Editing a minibinder against a cupin domain protein

The target was a cupin domain-containing protein with this sequence: MPSARKETAPVTIDTPAYAARLVELGGFTVAYETIRIQHDAAPFFKGLPDDRCPCPHWGLVVAGQLTLHYSDHDETIEAGETYYAPAGHLPSSLAGTELITFSPTDQINEVNAVLAAN

The starting minibinder was: MTIEDLLNDPDLTEEEREELERALEASPAFAWYMINVLYHARNLSGPSARRAVRKAIRRALRIYREQLEQ

Computed backbone of the complex, before any changes:
Amino acid sequence: MPSARKETAPVTIDTPAYAARLVELGGFTVAYETIRIQHDAAPFFKGLPDDRCPCPHWGLVVAGQLTLHYSDHDETIEAGETYYAPAGHLPSSLAGTELITFSPTDQINEVNAVLAAN
Amino acid sequence: MTIEDLLNDPDLTEEEREELERALEASPAFAWYMINVLYHARNLSGPSARRAVRKAIRRALRIYREQLEQ
Repeated sequence: MPSARKETAPVTIDTPAYAARLVELGGFTVAYETIRIQHDAAPFFKGLPDDRCPCPHWGLVVAGQLTLHYSDHDETIEAGETYYAPAGHLPSSLAGTELITFSPTDQINEVNAVLAAN
Repeated sequence: MTIEDLLNDPDLTEEEREELERALEASPAFAWYMINVLYHARNLSGPSARRAVRKAIRRALRIYREQLEQ
């Protein structure tokens, strides 16, 4: 499948706090995300290696601001910028942030299997 | 499986269902965790998917409760 559209992505959530639409393209999971409320995600990464996300992400900040927290530094990505997030990140963002994120599906599946196990 | 399926799971207590609704409404991280659970569940059989999702809801609610107490 060579292309996708946010409106037709098959896996969806849309709440007052957060919306996401997910689709698989060419071995990558593409996520169209809207973060409506600023929030700390760190507690939800407990149980992963070093309690951080081990899955690499490539993406675009469509609107707002994304911060990637590493053990020894932070990276802040502004609207309009593309980015690479290697393993070991924790994300945070300003309210109103919109992202398009690309992640290897096999590695997302590994992360989700760990989270599902406890 | 969808968010509506989670909210209608007959094995959740009424208290758990109400708390799930509040958490989805208030917490981006909770909602992010739940979409990843749903994405994972697409690879499981119907009964296994339902059990995995219910377990994940309960874990996520424990995390959310702890955040509220800080």

Nothing here was measured at the bench, as all structures and outcomes are computer predictions.

The first variant made two edits to the binder, I35Q and K55R. I35, on helix 3, rested against the target's V11, T12 and I13, while K55, on helix 4, only grazed the target's C-terminus. The pair scored level with the starting design, which remained the current lead. Glutamine gave up V11 but reached the target's A20 and L22, possibly an even trade, and R55 found no lasting partner.

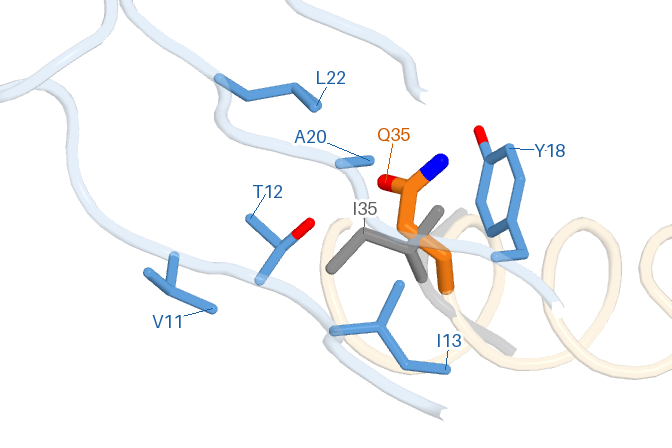
I35Q beside target V11, T12, I13, A20 and L22, with the old side chain gray, the new one orange and target residues blue. These views use one predicted model apiece and draw its polar contacts as dashes; a bond that most other predictions lack is treated as absent in the text.

Next came E25L and P28M. E25, on helix 2, touched the target's P16, and P28, at the start of helix 3, nestled among target residues A17, Y18, I35, I37 and H39. This variant scored far below the current lead. The model could not place it reliably, leaving no contacts to explain the drop. Methionine may have been too long for the proline's niche, though either edit could have been responsible.

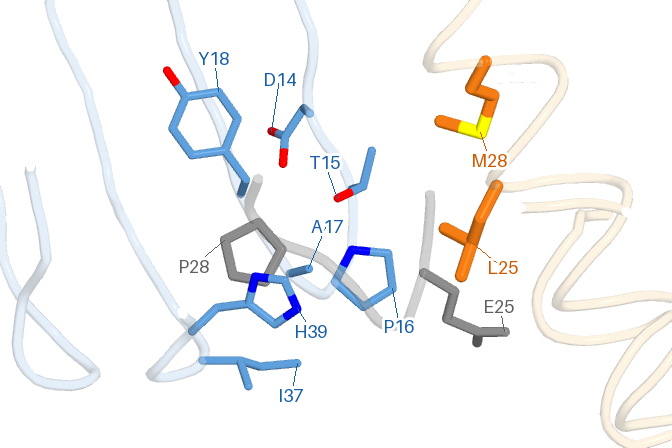
P28M and E25L overlaid on the earlier design's pose, near target P16, A17, Y18 and H39.

I3N and A29K changed a helix 1 residue lying against the target's I13 and a helix 3 residue facing its A41 and F44. The combination was computed to be unfavorable. N3 added a hydrogen bond to the backbone of target D14 and K29 reached target F45, but the binder's P28 lost touch with target I35. Putting polar groups against greasy surfaces probably cost more than the new contacts returned.

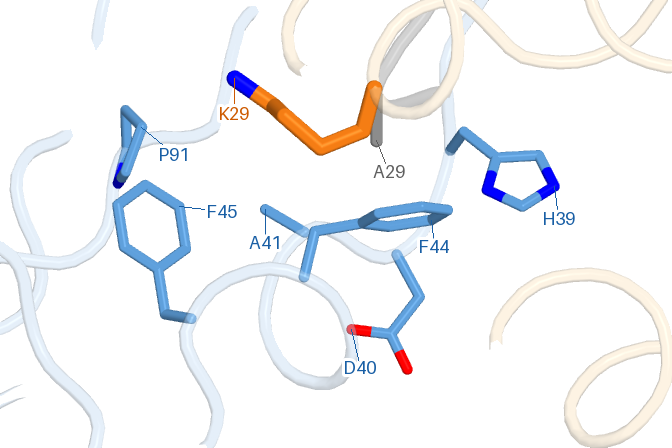
A29K near target A41, F44 and F45.

Another variant combined N36G with A60R. N36, on helix 3, leaned on the target's N112 and made a backbone hydrogen bond to it, while A60, on helix 4, just brushed target F44. By the model, the result was much less likely to bind. Both new residues made only faint contact, and the binder's Y33 lost its hydrogen bond to the backbone of target L115. Glycine may have loosened the helix as well as removing a useful side chain.

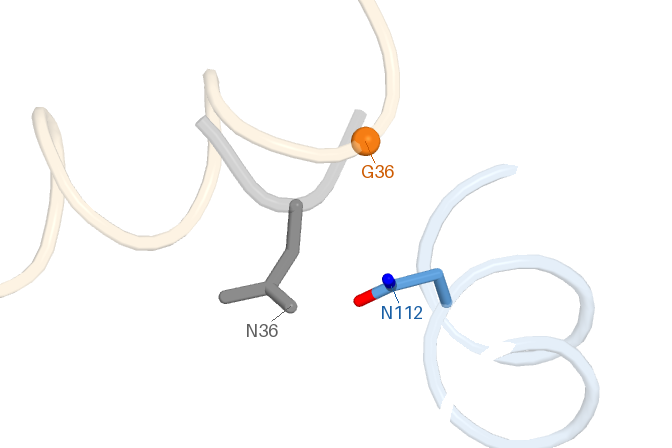
N36G opposite target N112.

Y39W and I63V followed. Y39, on helix 3, lay against the target's V11, L22, T29 and I108 and hydrogen-bonded to T29, while I63, on helix 4, covered target P43 and F44. The prediction hardly moved. Tryptophan kept the bond to T29 and shifted toward target V23 and E24, and valine held both of isoleucine's partners, so these conservative swaps seemed to do the same jobs.

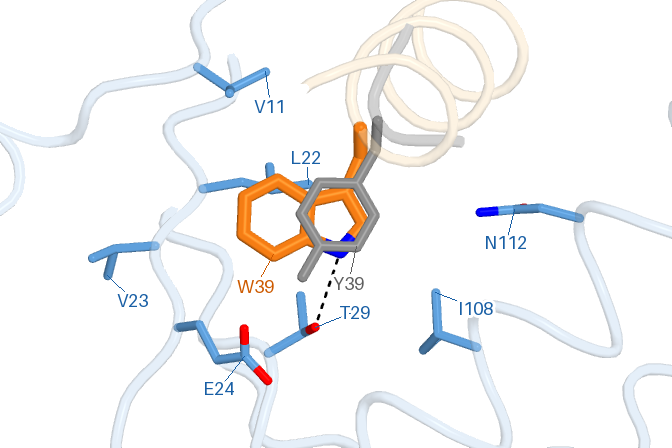
Y39W among target V11, L22, V23, E24 and T29.

L24F was paired with H40E. L24, on helix 2, met the target's T15 through packing and a backbone hydrogen bond, and H40, on helix 3, sat against target N112 and A113. The variant scored below the current lead. F24 kept its hold on T15 and added target I13, but E40 made no stable contact, and the binder's N36 lost its bond to N112. That pattern pointed to glutamate as the likelier problem.

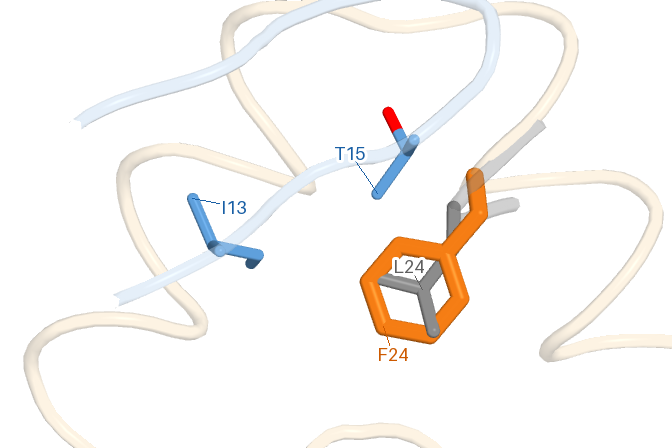
L24F beside target I13 and T15.

A26G and A31K replaced two alanines. A26, on helix 2, skimmed the target's A17 and I37, while A31, on helix 3, pressed against target Y18. These edits were computed to be strongly unfavorable, and no dependable binding arrangement emerged. A long, charged lysine may not have fitted where a methyl group had sat, and glycine could also have weakened helix 2.

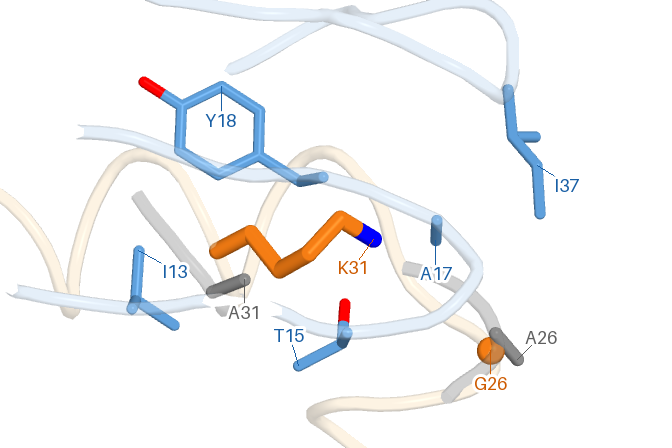
A31K and A26G with target I13, T15, A17, Y18 and I37.

A26I revisited that lightly engaged alanine, alongside R59K. R59, on helix 4, hydrogen-bonded to the backbone of target K46 and touched target N118. The variant fell far below the current lead. Its placement was too uncertain to read contacts from, although a branched isoleucine might have disturbed the tight turn between helices 2 and 3.

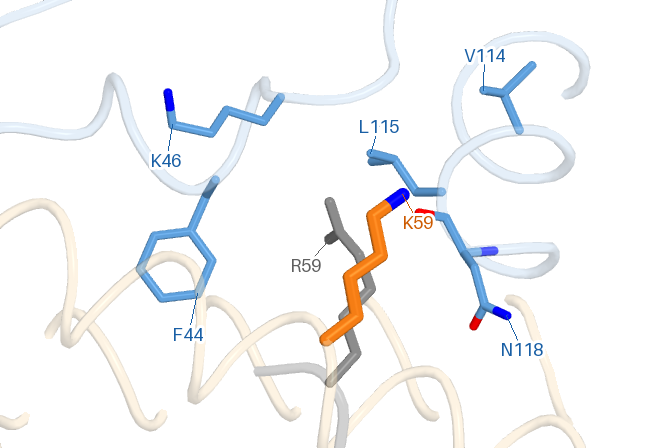
R59K overlaid on the earlier design's pose, near target K46, L115 and N118.

I35D and N36R altered neighbors on helix 3, the first touching the target's V11, T12 and I13 and the second its N112. The pair was computed to be favorable and became the current lead. D35 hydrogen-bonded to T12, while R36 stayed against N112, reached target L22 and formed a salt bridge with target E33. The binder's V37 and H40 also picked up target A116. Arginine's reach across the site plausibly helped, but neither edit was tested alone.

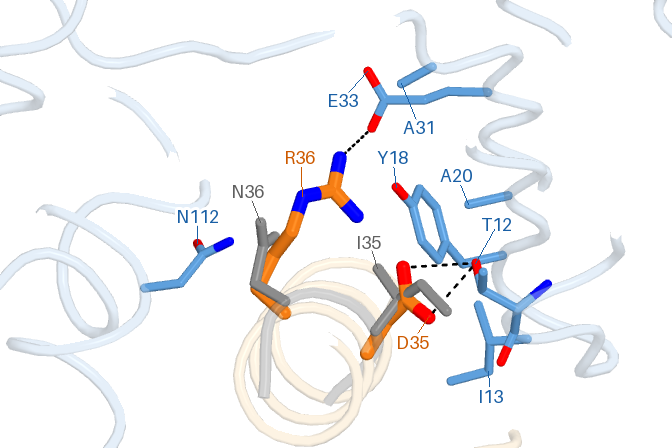
I35D and N36R with target T12, I13, E33 and N112.

On that background came R36K and R59W, changing the arginine paired with target E33 and the one bonded to the backbone of target K46. The model judged this variant far less likely to bind and could not settle on a position for it. Lysine keeps the charge but has less reach and fewer hydrogen-bonding options than arginine, which may have mattered, as may the bulky tryptophan.

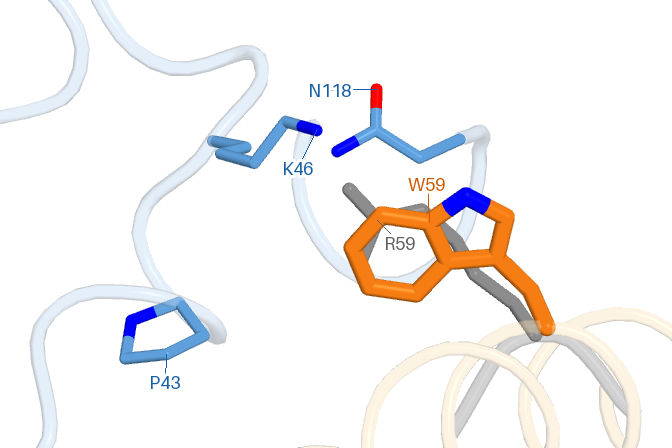
R59W overlaid on the earlier design's pose, near target P43, K46 and N118.

The next edits were D35M and A52V. D35 touched the target's T12 and I13 and hydrogen-bonded to T12, whereas A52, on helix 4, scarcely met target A116. This variant scored above the current lead and replaced it. M35 spread across target T12, I13, Y18, A20 and L22, while V52 stayed peripheral. R36 lost its salt bridge but gained packing on target I108 and a hydrogen bond to target N112. A flexible, nonpolar methionine probably suited this largely hydrophobic patch, though a contribution from valine could not be excluded.

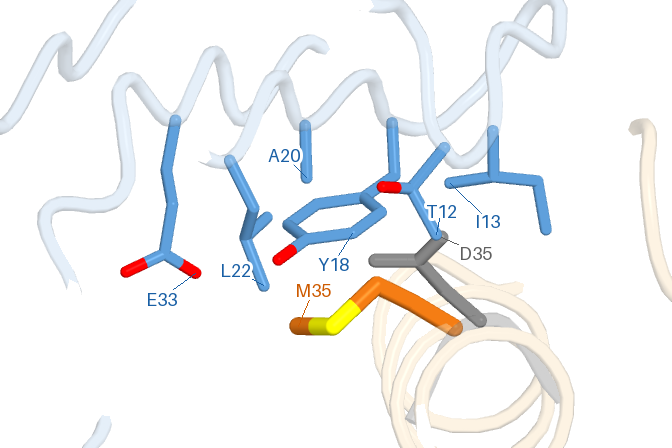
D35M among target T12, I13, Y18, A20 and L22.

E25R and A31H changed the binder residues resting on target P16 and Y18, respectively. Together they were computed to be highly unfavorable. R25 still touched P16, and H31 even added hydrogen bonds to target T15 and the backbone of Y18. However, the binder's L24 lost its packing on T15, and M35 lost target I13 and Y18. The larger residue at position 31 seemed to make its contacts at its neighbors' expense.

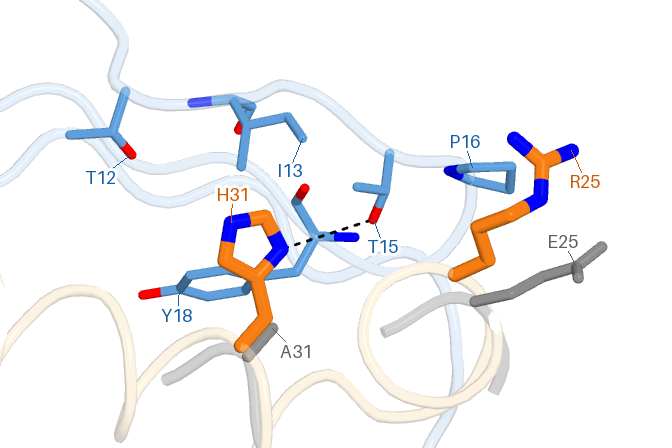
A31H and E25R near target I13, T15, P16 and Y18.

R42Q and R59E removed two positive charges. R42, on helix 3, formed a salt bridge with target E24, and R59 by now bonded to the backbone of target L115, A116 and N118. The variant scored about even with the current lead. Q42 had no consistent partner and E59 only grazed N118, which gained a hydrogen bond from the binder's Y33. Both arginines appeared dispensable, perhaps because water competes for such polar contacts.

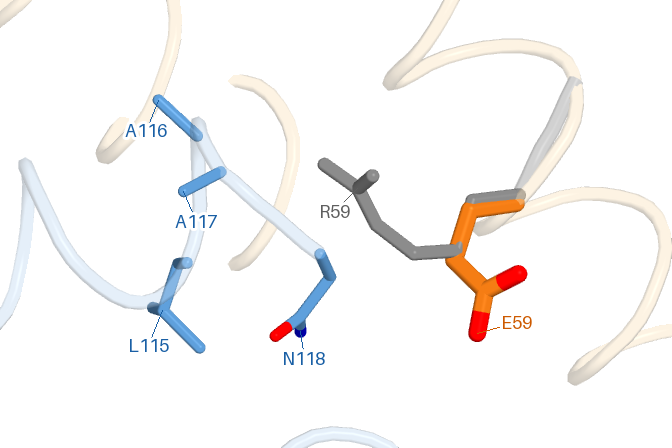
R59E beside target L115, A116, A117 and N118.

P28A and I63V trimmed two side chains, the proline touching target A17, I35, I37 and H39, and the isoleucine touching target P43 and F44. The computed effect was neutral. A28 kept only A17 and H39, V63 kept both partners, and the binder's W32 traded target L115 for H39 and A41. The proline's extra contacts apparently counted for little.

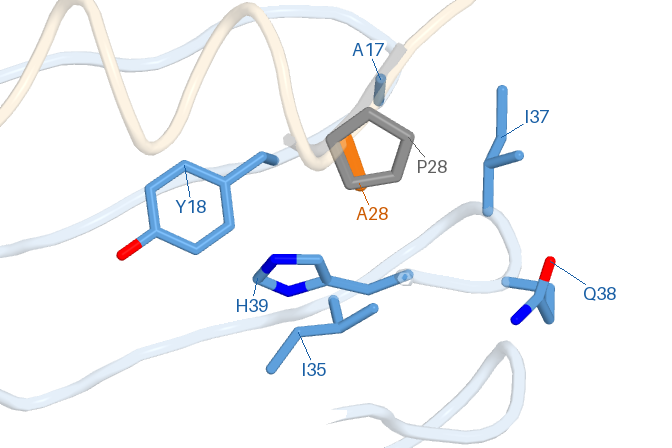
P28A near target A17, I35, I37 and H39.

P28A was then combined with H40F, at a histidine lying against the target's N112, A113 and A116. By the model, binding was about as likely as before. A28 again made fewer contacts than proline, while F40 preserved those of histidine. This suggested that a flat ring mattered more there than the ability to hydrogen-bond.

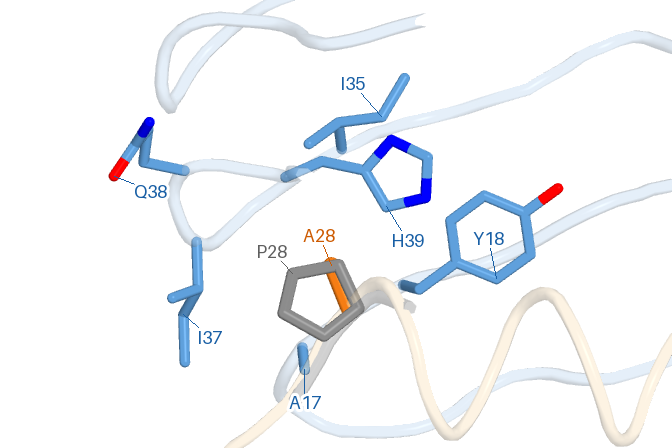
P28A with target A17, Y18, I37 and H39.

L24F returned with Q67T. L24 still met target T15, and Q67, on helix 4, touched target P43. This variant roughly tied with the current lead. F24 again added target I13, and T67 kept P43. Phenylalanine thus seemed tolerated, strengthening the suspicion that H40E had caused the earlier decline.

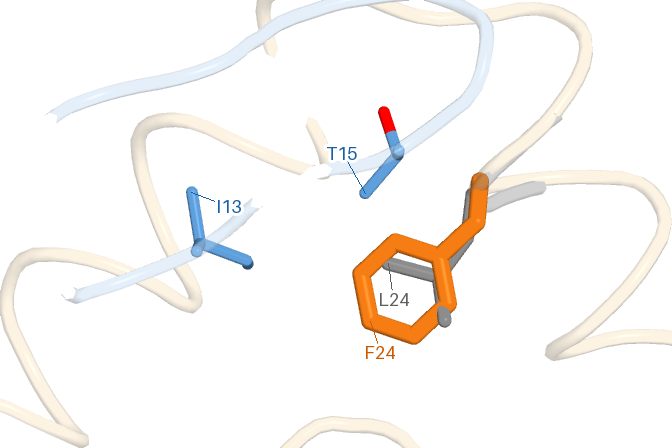
L24F next to target I13 and T15.

A31Q and H40A enlarged the residue facing target Y18 and shrank the one facing target N112, A113 and A116. The variant scored far below the current lead. Q31 hydrogen-bonded to target T15, but the binder's L24 and E25 lost their hold on target T15 and P16, and A40 retained only N112. Crowding at position 31 was again a plausible cause, possibly compounded by the missing ring at 40.

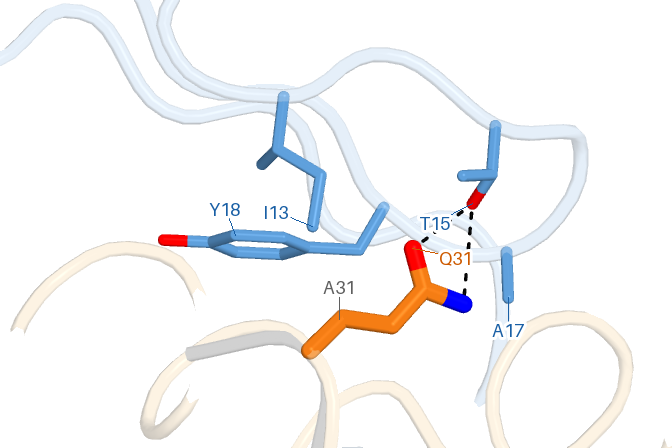
A31Q among target I13, T15, A17 and Y18.

The best design overall carried I35M, N36R and A52V, and scored far above the start with a confidently predicted interface: MTIEDLLNDPDLTEEEREELERALEASPAFAWYMMRVLYHARNLSGPSARRVVRKAIRRALRIYREQLEQ

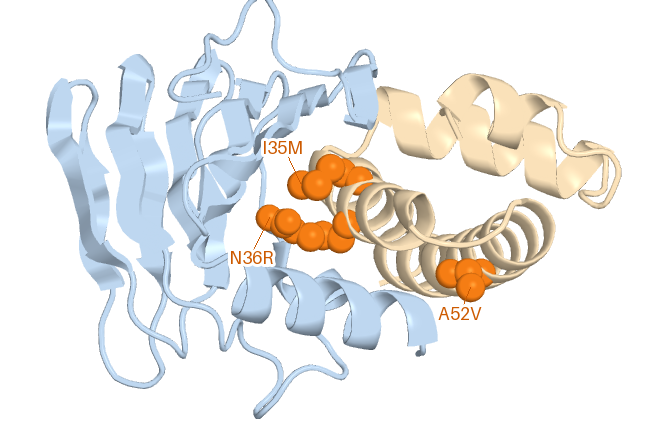
The final complex, with the target pale blue, the binder pale orange and side chains that differ from the start as orange spheres.

For this target, the predictions favored an interface carried by binder helix 3. They preferred a flexible, nonpolar methionine at 35, covering the target's I13, Y18, A20 and L22, and a long, hydrogen-bonding arginine at 36, against its I108, N112 and L115. Rings suited binder positions 39 (tyrosine or tryptophan) and 40 (histidine or phenylalanine). The binder's aromatic F30, W32 and Y33 gathered around target F44, although they were never edited and their importance went untested.

The predictions also favored keeping alanine at binder position 31, since every larger residue tried there came with a steep drop, even when it added hydrogen bonds. Compact residues at 26, 28 and 29 and glutamate at 25 looked safest, while 24, 42, 63 and 67 accepted the swaps tried and 59 accepted glutamate. Because edits always came in pairs, these assignments remain inferences, but the main things to avoid appeared to be bulk at 31, glycine or lysine at 36, loss of the ring at 40, and polar replacements at the hydrophobic contacts made by 3 and 29.